Mutational analysis of a minibinder against N-hydroxybenzoate hydroxylase

The target was N-hydroxybenzoate hydroxylase from Pseudomonadota.

Target sequence: MAKVMRAIIVGGGIGGAATALSLARQGIKVMLLEKAHEIGEIGAGIQLGPNAFSALDSLGVGEVARQRAVFTDHITMMDAVSGEEVVHIETGQAFRDHFGGPYAVIHRVDIHATVWEAAQSHPAVEYRTSTQVVDIRQTADDVTVFDDKGNSWTADILIGCDGGKSVVRQSLLGDSPRVTGHVVYRAVVDAADMPDDLRINAPVLWAGPHCHLVHYPLRGGKQYNLVVTFHSREKEEWGVRDAVKKRCSPTLKAFTRVPGRCWISRPPGGAGPPPTASR

Starting binder sequence: MRVLILNKKELLDVLKDVADTTKDPKRKRAAELAYNIIADYPDDKKFTLYVYEKNGGDDDLIIEIDDGIFFFL

Predicted complex (target, then binder):
């Protein structure tokens, strides 16, 4: 007797939602299990390269993703010490023709919602929240997962998507550059809190000897993503001293004046603005 | 266009070659800055390199790392 193939997906992030949608579109029944009480995403912005839109189109959500993304005018890299622009790439039609796809930026909540809304509306997708998988039994013919409450689910395949395989994940890489020793500060600020001269419709990367900072618009320019990465805890201290000594560009210093709940405003345990704080 | 998945050493070799061979001072500086950023990542980190070959002049390179950060050369 022919049997409909079944899959269990563990994790309801961008990767899990995209995998669920992909499998469901192929006629596979999906049970998605998420340990959090709700499926969603938090965080800041993400860049979408040309391959990301191809992947989103193959999932049937590319048009919605384009409506929620910001298509920037260019990409800029700055030498943070000299203030010199060392890279400038136009990201309009010439870019699309050359690279075979567009470049954009998007809020992580928005891209997650784009794929999850389609997945959860698909009749082949079921999901359970507040479900923490703690054990797995695998046989030659099936796989069973067990949660911490004594429930179990059996399927033909199991896919881990809290760090596992995803067709879209390779093209939608998030803000997880946690490497040994790196210190990363992230914030999303309202456009009104962004200095006027930094409200640029482009990702701007400021590269220093011990740190780098990226900022770009989100949600139609109503918000701005800010990411500061120090290459180690030692380099975080050095980068702050350089900004105080006015060796870094005005842009890095300007972030010391952004008011409110900016994640970039302080190192852990410190006081004052982000990387230029008076420590 | 070619798409390569590189480890840290492989990507650093590419960036050093760009910095050593380019005649464009801005591209040289950009490659050096990118090299410095990549050098502090763990050895087992993977990177995606997009190579757009041109009929003359330097190839366009796009380096994708965590955070969705791209470097263009």
């Amino acid at each position: 007797m022919a049997k409909v193939m079944r899959a269990i997906i563990v994790g309801g992030g961008i990767g899990g939602a995209a995998t669920a949608l992909s499998l469901a579109r192929q006629g596979i029944k999906v049970m998605l299990l998420e340990k959090a009480h709700e499926i969603g995403e938090i965080g800041a912005g993400i860049q979408l390269g040309p391959n990301a839109f191809s992947a989103l189109d193959s999932l049937g959500v590319g048009e919605v993703a384009r409506q929620r993304a910001v298509f920037t005018d260019h990409i800029t890299m700055m030498d943070a010490v000299s203030g010199e622009e060392v890279v400038h790439i136009e990201t309009g039609q010439a870019f699309r023709d050359h690279f075979g796809g567009p470049y954009a930026v998007i809020h992580r909540v928005d891209i997650h919602a784009t794929v999850w809304e389609a997945a959860q509306s698909h009749p082949a997708v079921e999901y359970r929240t507040s479900t923490q998988v703690v054990d797995i039994r695998q046989t030659a013919d099936d796989v069973t997962v067990f949660d911490d409450k004594g429930n179990s689910w059996t399927a033909d395949i199991l896919i881990g998507c809290d760090g596992g395989k995803s067709v879209v994940r390779q093209s939608l890489l998030g803000d997880s550059p946690r490497v040994t020793g790196h210190v990363v500060y992230r914030a999303v600020v309202d456009a009104a809190d962004m200095p006027d001269d930094l409200r640029i419709n482009a990702p701007v990367l400021w590269a220093g000897p011990h740190c780098h900072l990226v900022h770009y618009p989100l949600r139609g320019g109503k918000q701005y993503n800010l990411v500061v990465t120090f290459h180690s805890r030692e380099k975080e201290e050095w980068g702050v001293r350089d900004a105080v000594k006015k060796r870094c560009s005005p842009t890095l210093k300007a972030f010391t004046r952004v008011p409110g709940r900016c994640w970039i405003s302080r190192p852990p345990g410190g006081a004052g603005p982000p990387p230029t704080a008076s420590r | 266009m070619r798409v390569l998945i590189l480890n840290k050493k492989e990507l650093l070799d590419v960036l050093k070659d760009v910095a050593d061979t380019t005649k464009d001072p801005k591209r040289k500086r950009a490659a050096e800055l990118a090299y410095n950023i990549i050098a502090d990542y763990p050895d087992d980190k993977k990177f995606t390199l997009y190579v757009y070959e041109k009929n003359g002049g330097d190839d366009d390179l796009i380096i994708e790392i965590d955070d969705g950060i791209f470097f263009f050369l």

All structures and effects on binding described here were computed, and none has been tested by experiment.

The first trial, I62P, left predicted affinity essentially unchanged. In the binder's third strand, I62 had rested against target F99, which proline only grazed. The binder shifted, and its D60 lost contact with F99 and a hydrogen bond to target H98, while its Y50 reached target P50, perhaps in compensation. The starting design remained the template, the best design so far and the basis for further mutations.

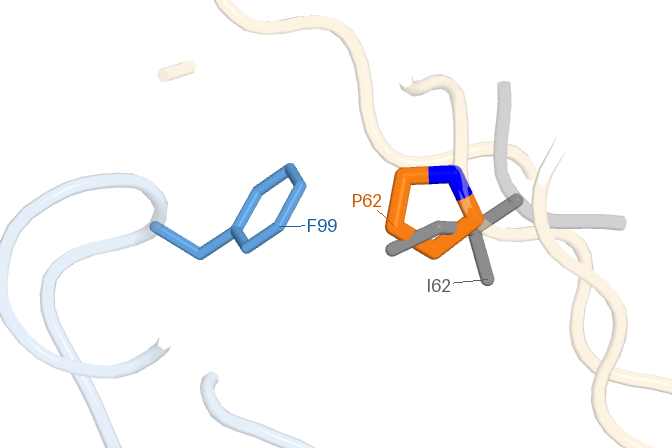
I62P beside target F99, with the old side chain in gray, the new one in orange and target residues in blue. These views use one predicted model apiece and draw its polar contacts as dashes; the discussion ignores those that don't recur across predictions.

Y50F, in the second strand, also had a neutral predicted effect and was not kept. Either ring made only marginal contact with target N51, suggesting that the hydroxyl contributed little. Elsewhere, binder I62 reached target P50, and binder D67 exchanged a salt bridge with target R186 for a backbone hydrogen bond to target R108.

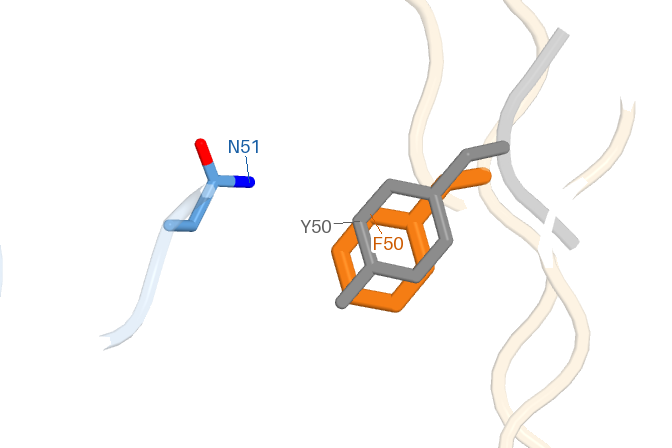
Y50F with target N51.

With R29M, predicted affinity decreased. R29, on the binder's second helix, had formed a salt bridge with target D79 and lain against target V86. The mutant could not be placed reliably on the target, plausibly because methionine preserves a long aliphatic chain but cannot pair with a carboxylate.

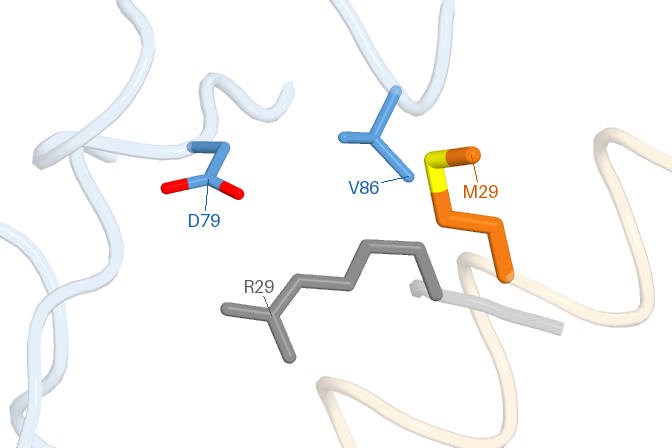
R29M with target D79 and V86.

The double mutant K26R/R29K was predicted to bind worse and likewise yielded no dependable complex. Both original helix residues had contacted target V86. Since both positions stayed positive, charge alone was apparently insufficient. Arginine's reach and geometry may matter for pairing with target D79, although K26R could equally have been responsible.

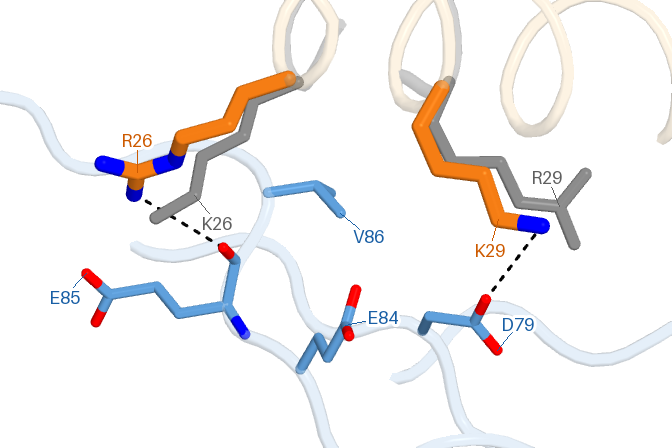
K26R/R29K with target D79, E84, E85 and V86.

For T48Y/F70Y, the predicted effect was strongly positive, and this design became the template. Position 48, in the second strand, had no persistent target contact before or after. In the fourth strand, F70 had lain against target Q47 and G49, whereas Y70 retained only Q47. Binder D40 and D67 also lost salt bridges to target K235 and R186, respectively. These contacts did not explain the gain, and neither mutation could be credited alone.

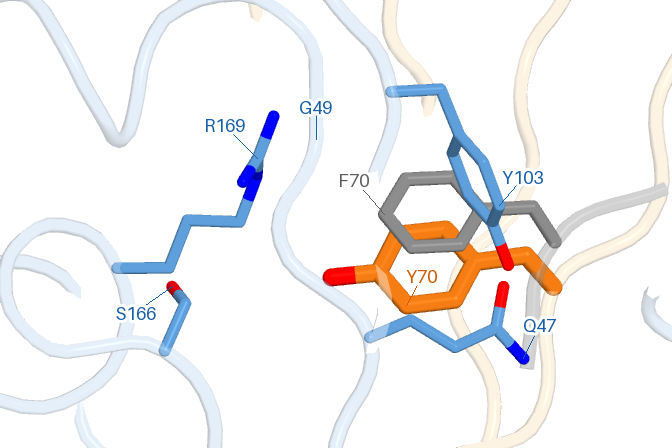
F70Y with target Q47, G49 and Y103.

L33F/Y41L/E64R caused a large decrease in predicted affinity, leaving the binding mode uncertain. L33, on the second helix, had fitted against target M77, D79 and A207, and Y41, in the following loop, against target H182. E64, in the third strand, had no lasting contact. Phenylalanine may have crowded the leucine's site, or losing the ring beside H182 may have been costly, but the three effects could not be separated.

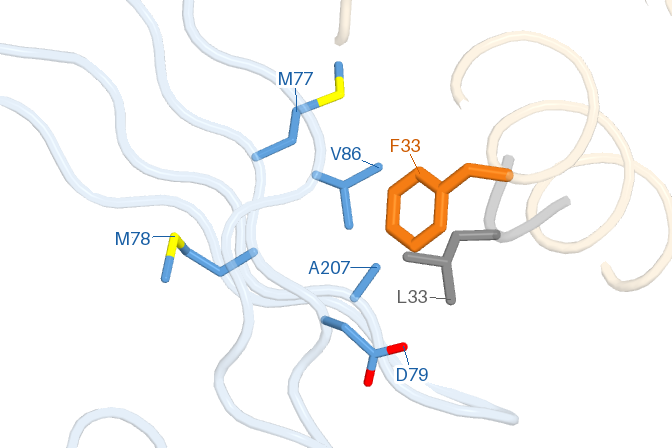
L33F with target M77, D79 and A207.

The K26P/D40Y variant was predicted to bind much worse. Proline preserved the contact with target V86, but lacks an amide hydrogen and can distort a helix. In the template, D40 at the helix's far end had hydrogen-bonded to target H210 and contacted both it and H231. Y40 kept H231 but exchanged H210 for packing and a backbone hydrogen bond with target H182. The binder moved, and its N36 gained a hydrogen bond to the backbone of target P209. Helix strain or the lost H210 interaction may have outweighed these additions.

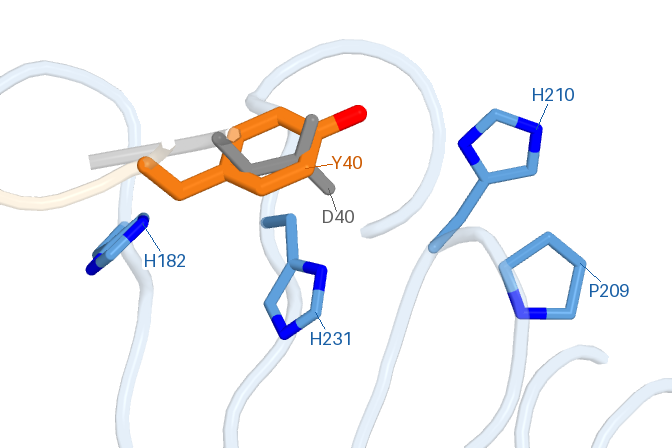
D40Y with target H182, H210 and H231.

Y41F/Y52M/F72L had a strongly negative predicted effect. F41 kept target H182 and added V179, while M52, in the second strand, kept target F99 and added H98. In the fourth strand, F72 had contacted target I75, I89, F95 and Y103, but leucine reached only V87 and I89. As the binder shifted, its Y70 met target Y103 and its D60 lost target H98 and F99. Poorer filling of the hydrophobic site around F72 was a plausible cause, though not an isolated one.

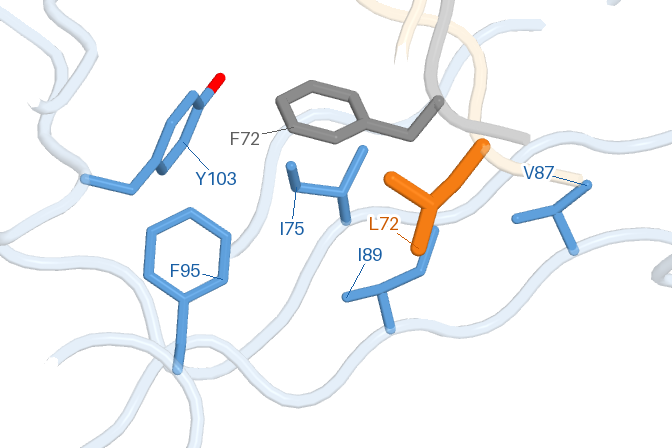
F72L with target I75, V87, I89, F95 and Y103.

Predicted affinity fell sharply with A30L alone. The alanine's methyl group had sat against target V86, and with leucine no credible binding mode emerged. The second helix probably approached the target too closely here to accommodate a larger side chain.

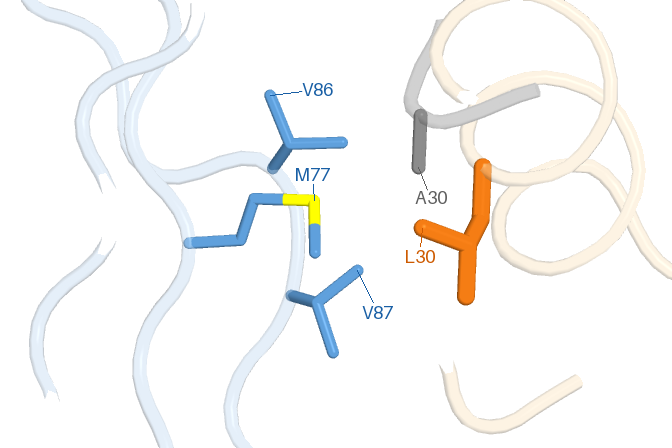
A30L with target M77, V86 and V87.

Y48F made no appreciable difference to predicted binding, and the template kept Y48. Neither aromatic residue engaged the target consistently, so the hydroxyl appeared dispensable.

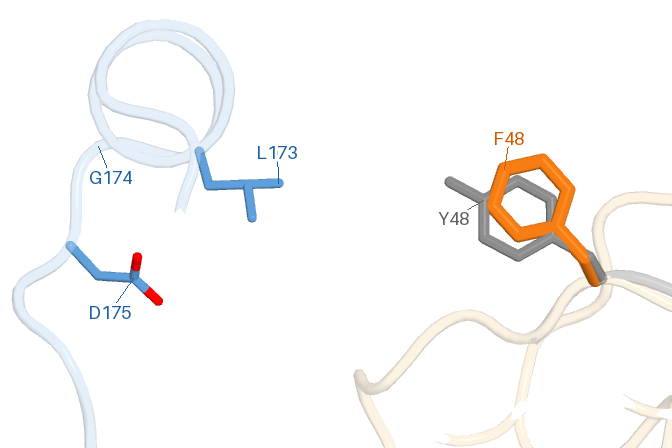
Y48F with target L173, G174 and D175.

I69Y increased predicted affinity and was carried into the template. In the fourth strand, isoleucine had only brushed target Q47, L205, H212 and T229. Tyrosine hydrogen-bonded to H212 and packed against it and target V214, although the binder shifted and its G68 lost a backbone hydrogen bond to Q47. A long aromatic side chain with a polar tip seemed to suit this partly hydrophobic, histidine-containing surface.

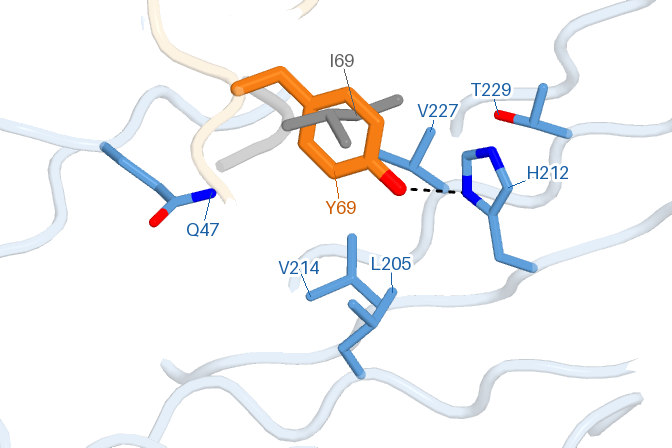
I69Y with target Q47, L205, H212 and V214.

The predicted effect of I5V/D60E/D66G was negative. Positions 5 and 66, in the first and third strands, had no stable target contact in either form. E60 retained the aspartate's hydrogen bond to target H98 and contact with F99, but no longer packed against H98. In the shifted complex, binder D40 lost target H210 and binder K54 lost H98, while binder Y50 gained target N51. The longer acid may have displaced the binder, or valine and glycine may have loosened its sheet.

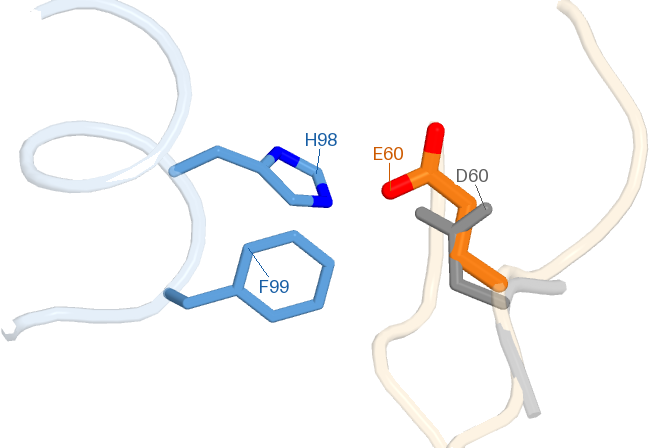
D60E with target H98 and F99.

A30K/Y41L/Y69E was predicted to bind far worse than the template and had no well-defined placement. It enlarged the alanine facing target V86, removed the ring beside target H182, and replaced the tyrosine at target H212 and V214 with a shorter, charged residue. Any of these could have contributed, and crowding at position 30 would agree with the A30L result.

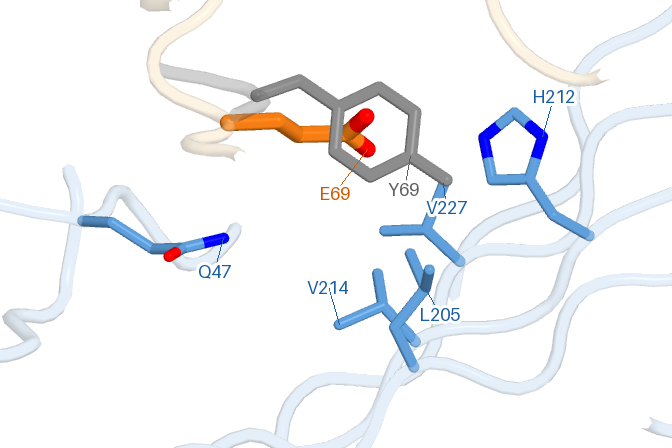
Y69E with target L205, H212 and V214.

With E53P/I62M/Y70L, predicted affinity increased, and all three mutations were retained. Loop position 53 only skimmed target H98 as either residue, though proline may have stiffened the loop. M62 kept the isoleucine's contact with target P50 but gave up F99. Y70 had contacted target Q47 and G49, whereas L70 packed against Q47 and formed a backbone hydrogen bond with it. The binder shifted, bringing its F72 onto target F99 and taking its Y69 off target V214. Better seating of the fourth strand may explain the gain, which could not be assigned to one mutation.

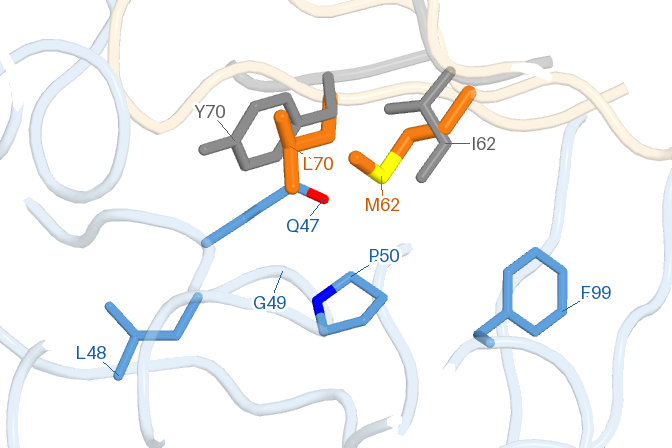
I62M/Y70L with target Q47, G49, P50 and F99.

This design was the best overall. It differed from the start by T48Y/E53P/I62M/I69Y/F70L and was predicted to bind much better, with a confidently modeled interface.

Final binder sequence: MRVLILNKKELLDVLKDVADTTKDPKRKRAAELAYNIIADYPDDKKFYLYVYPKNGGDDDLMIEIDDGYLFFL

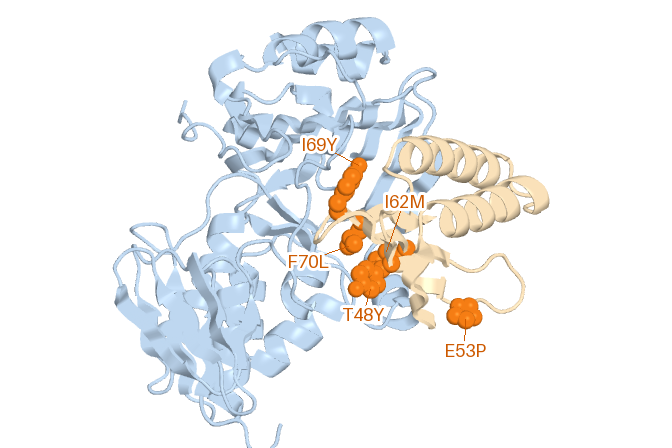
The final complex, with the target in pale blue, the binder in pale orange and side chains that differ from the start as orange spheres.

Overall, the predictions favored a binder that engaged this target through both a helix and a sheet. On the helix, they favored arginine at 29 to pair with target D79 and a small residue at 30 against target V86. The best design also retained K26 against target V86, L33 against target M77 and A207, D40 bonded to target H210, and Y41 beside target H182, although these were only varied in combinations.

On the sheet, the clearest preference was for tyrosine at 69, hydrogen-bonded to target H212. Binder G68 and L70 made backbone hydrogen bonds with target Q47, and position 70 did not require a ring. F71 covered target L205, while the large aromatic F72 occupied the site formed by target I75, I89, F95, F99 and Y103. Binder Y52 and D60 secured the target's H98 and F99 patch, and M62 met target P50. The predictions argued against bulk at 30 and loss of the arginine at 29 and, more tentatively, against proline at 26, bulkier residues at 33 and 40, leucine at 41 or 72, and glutamate at 60 or 69.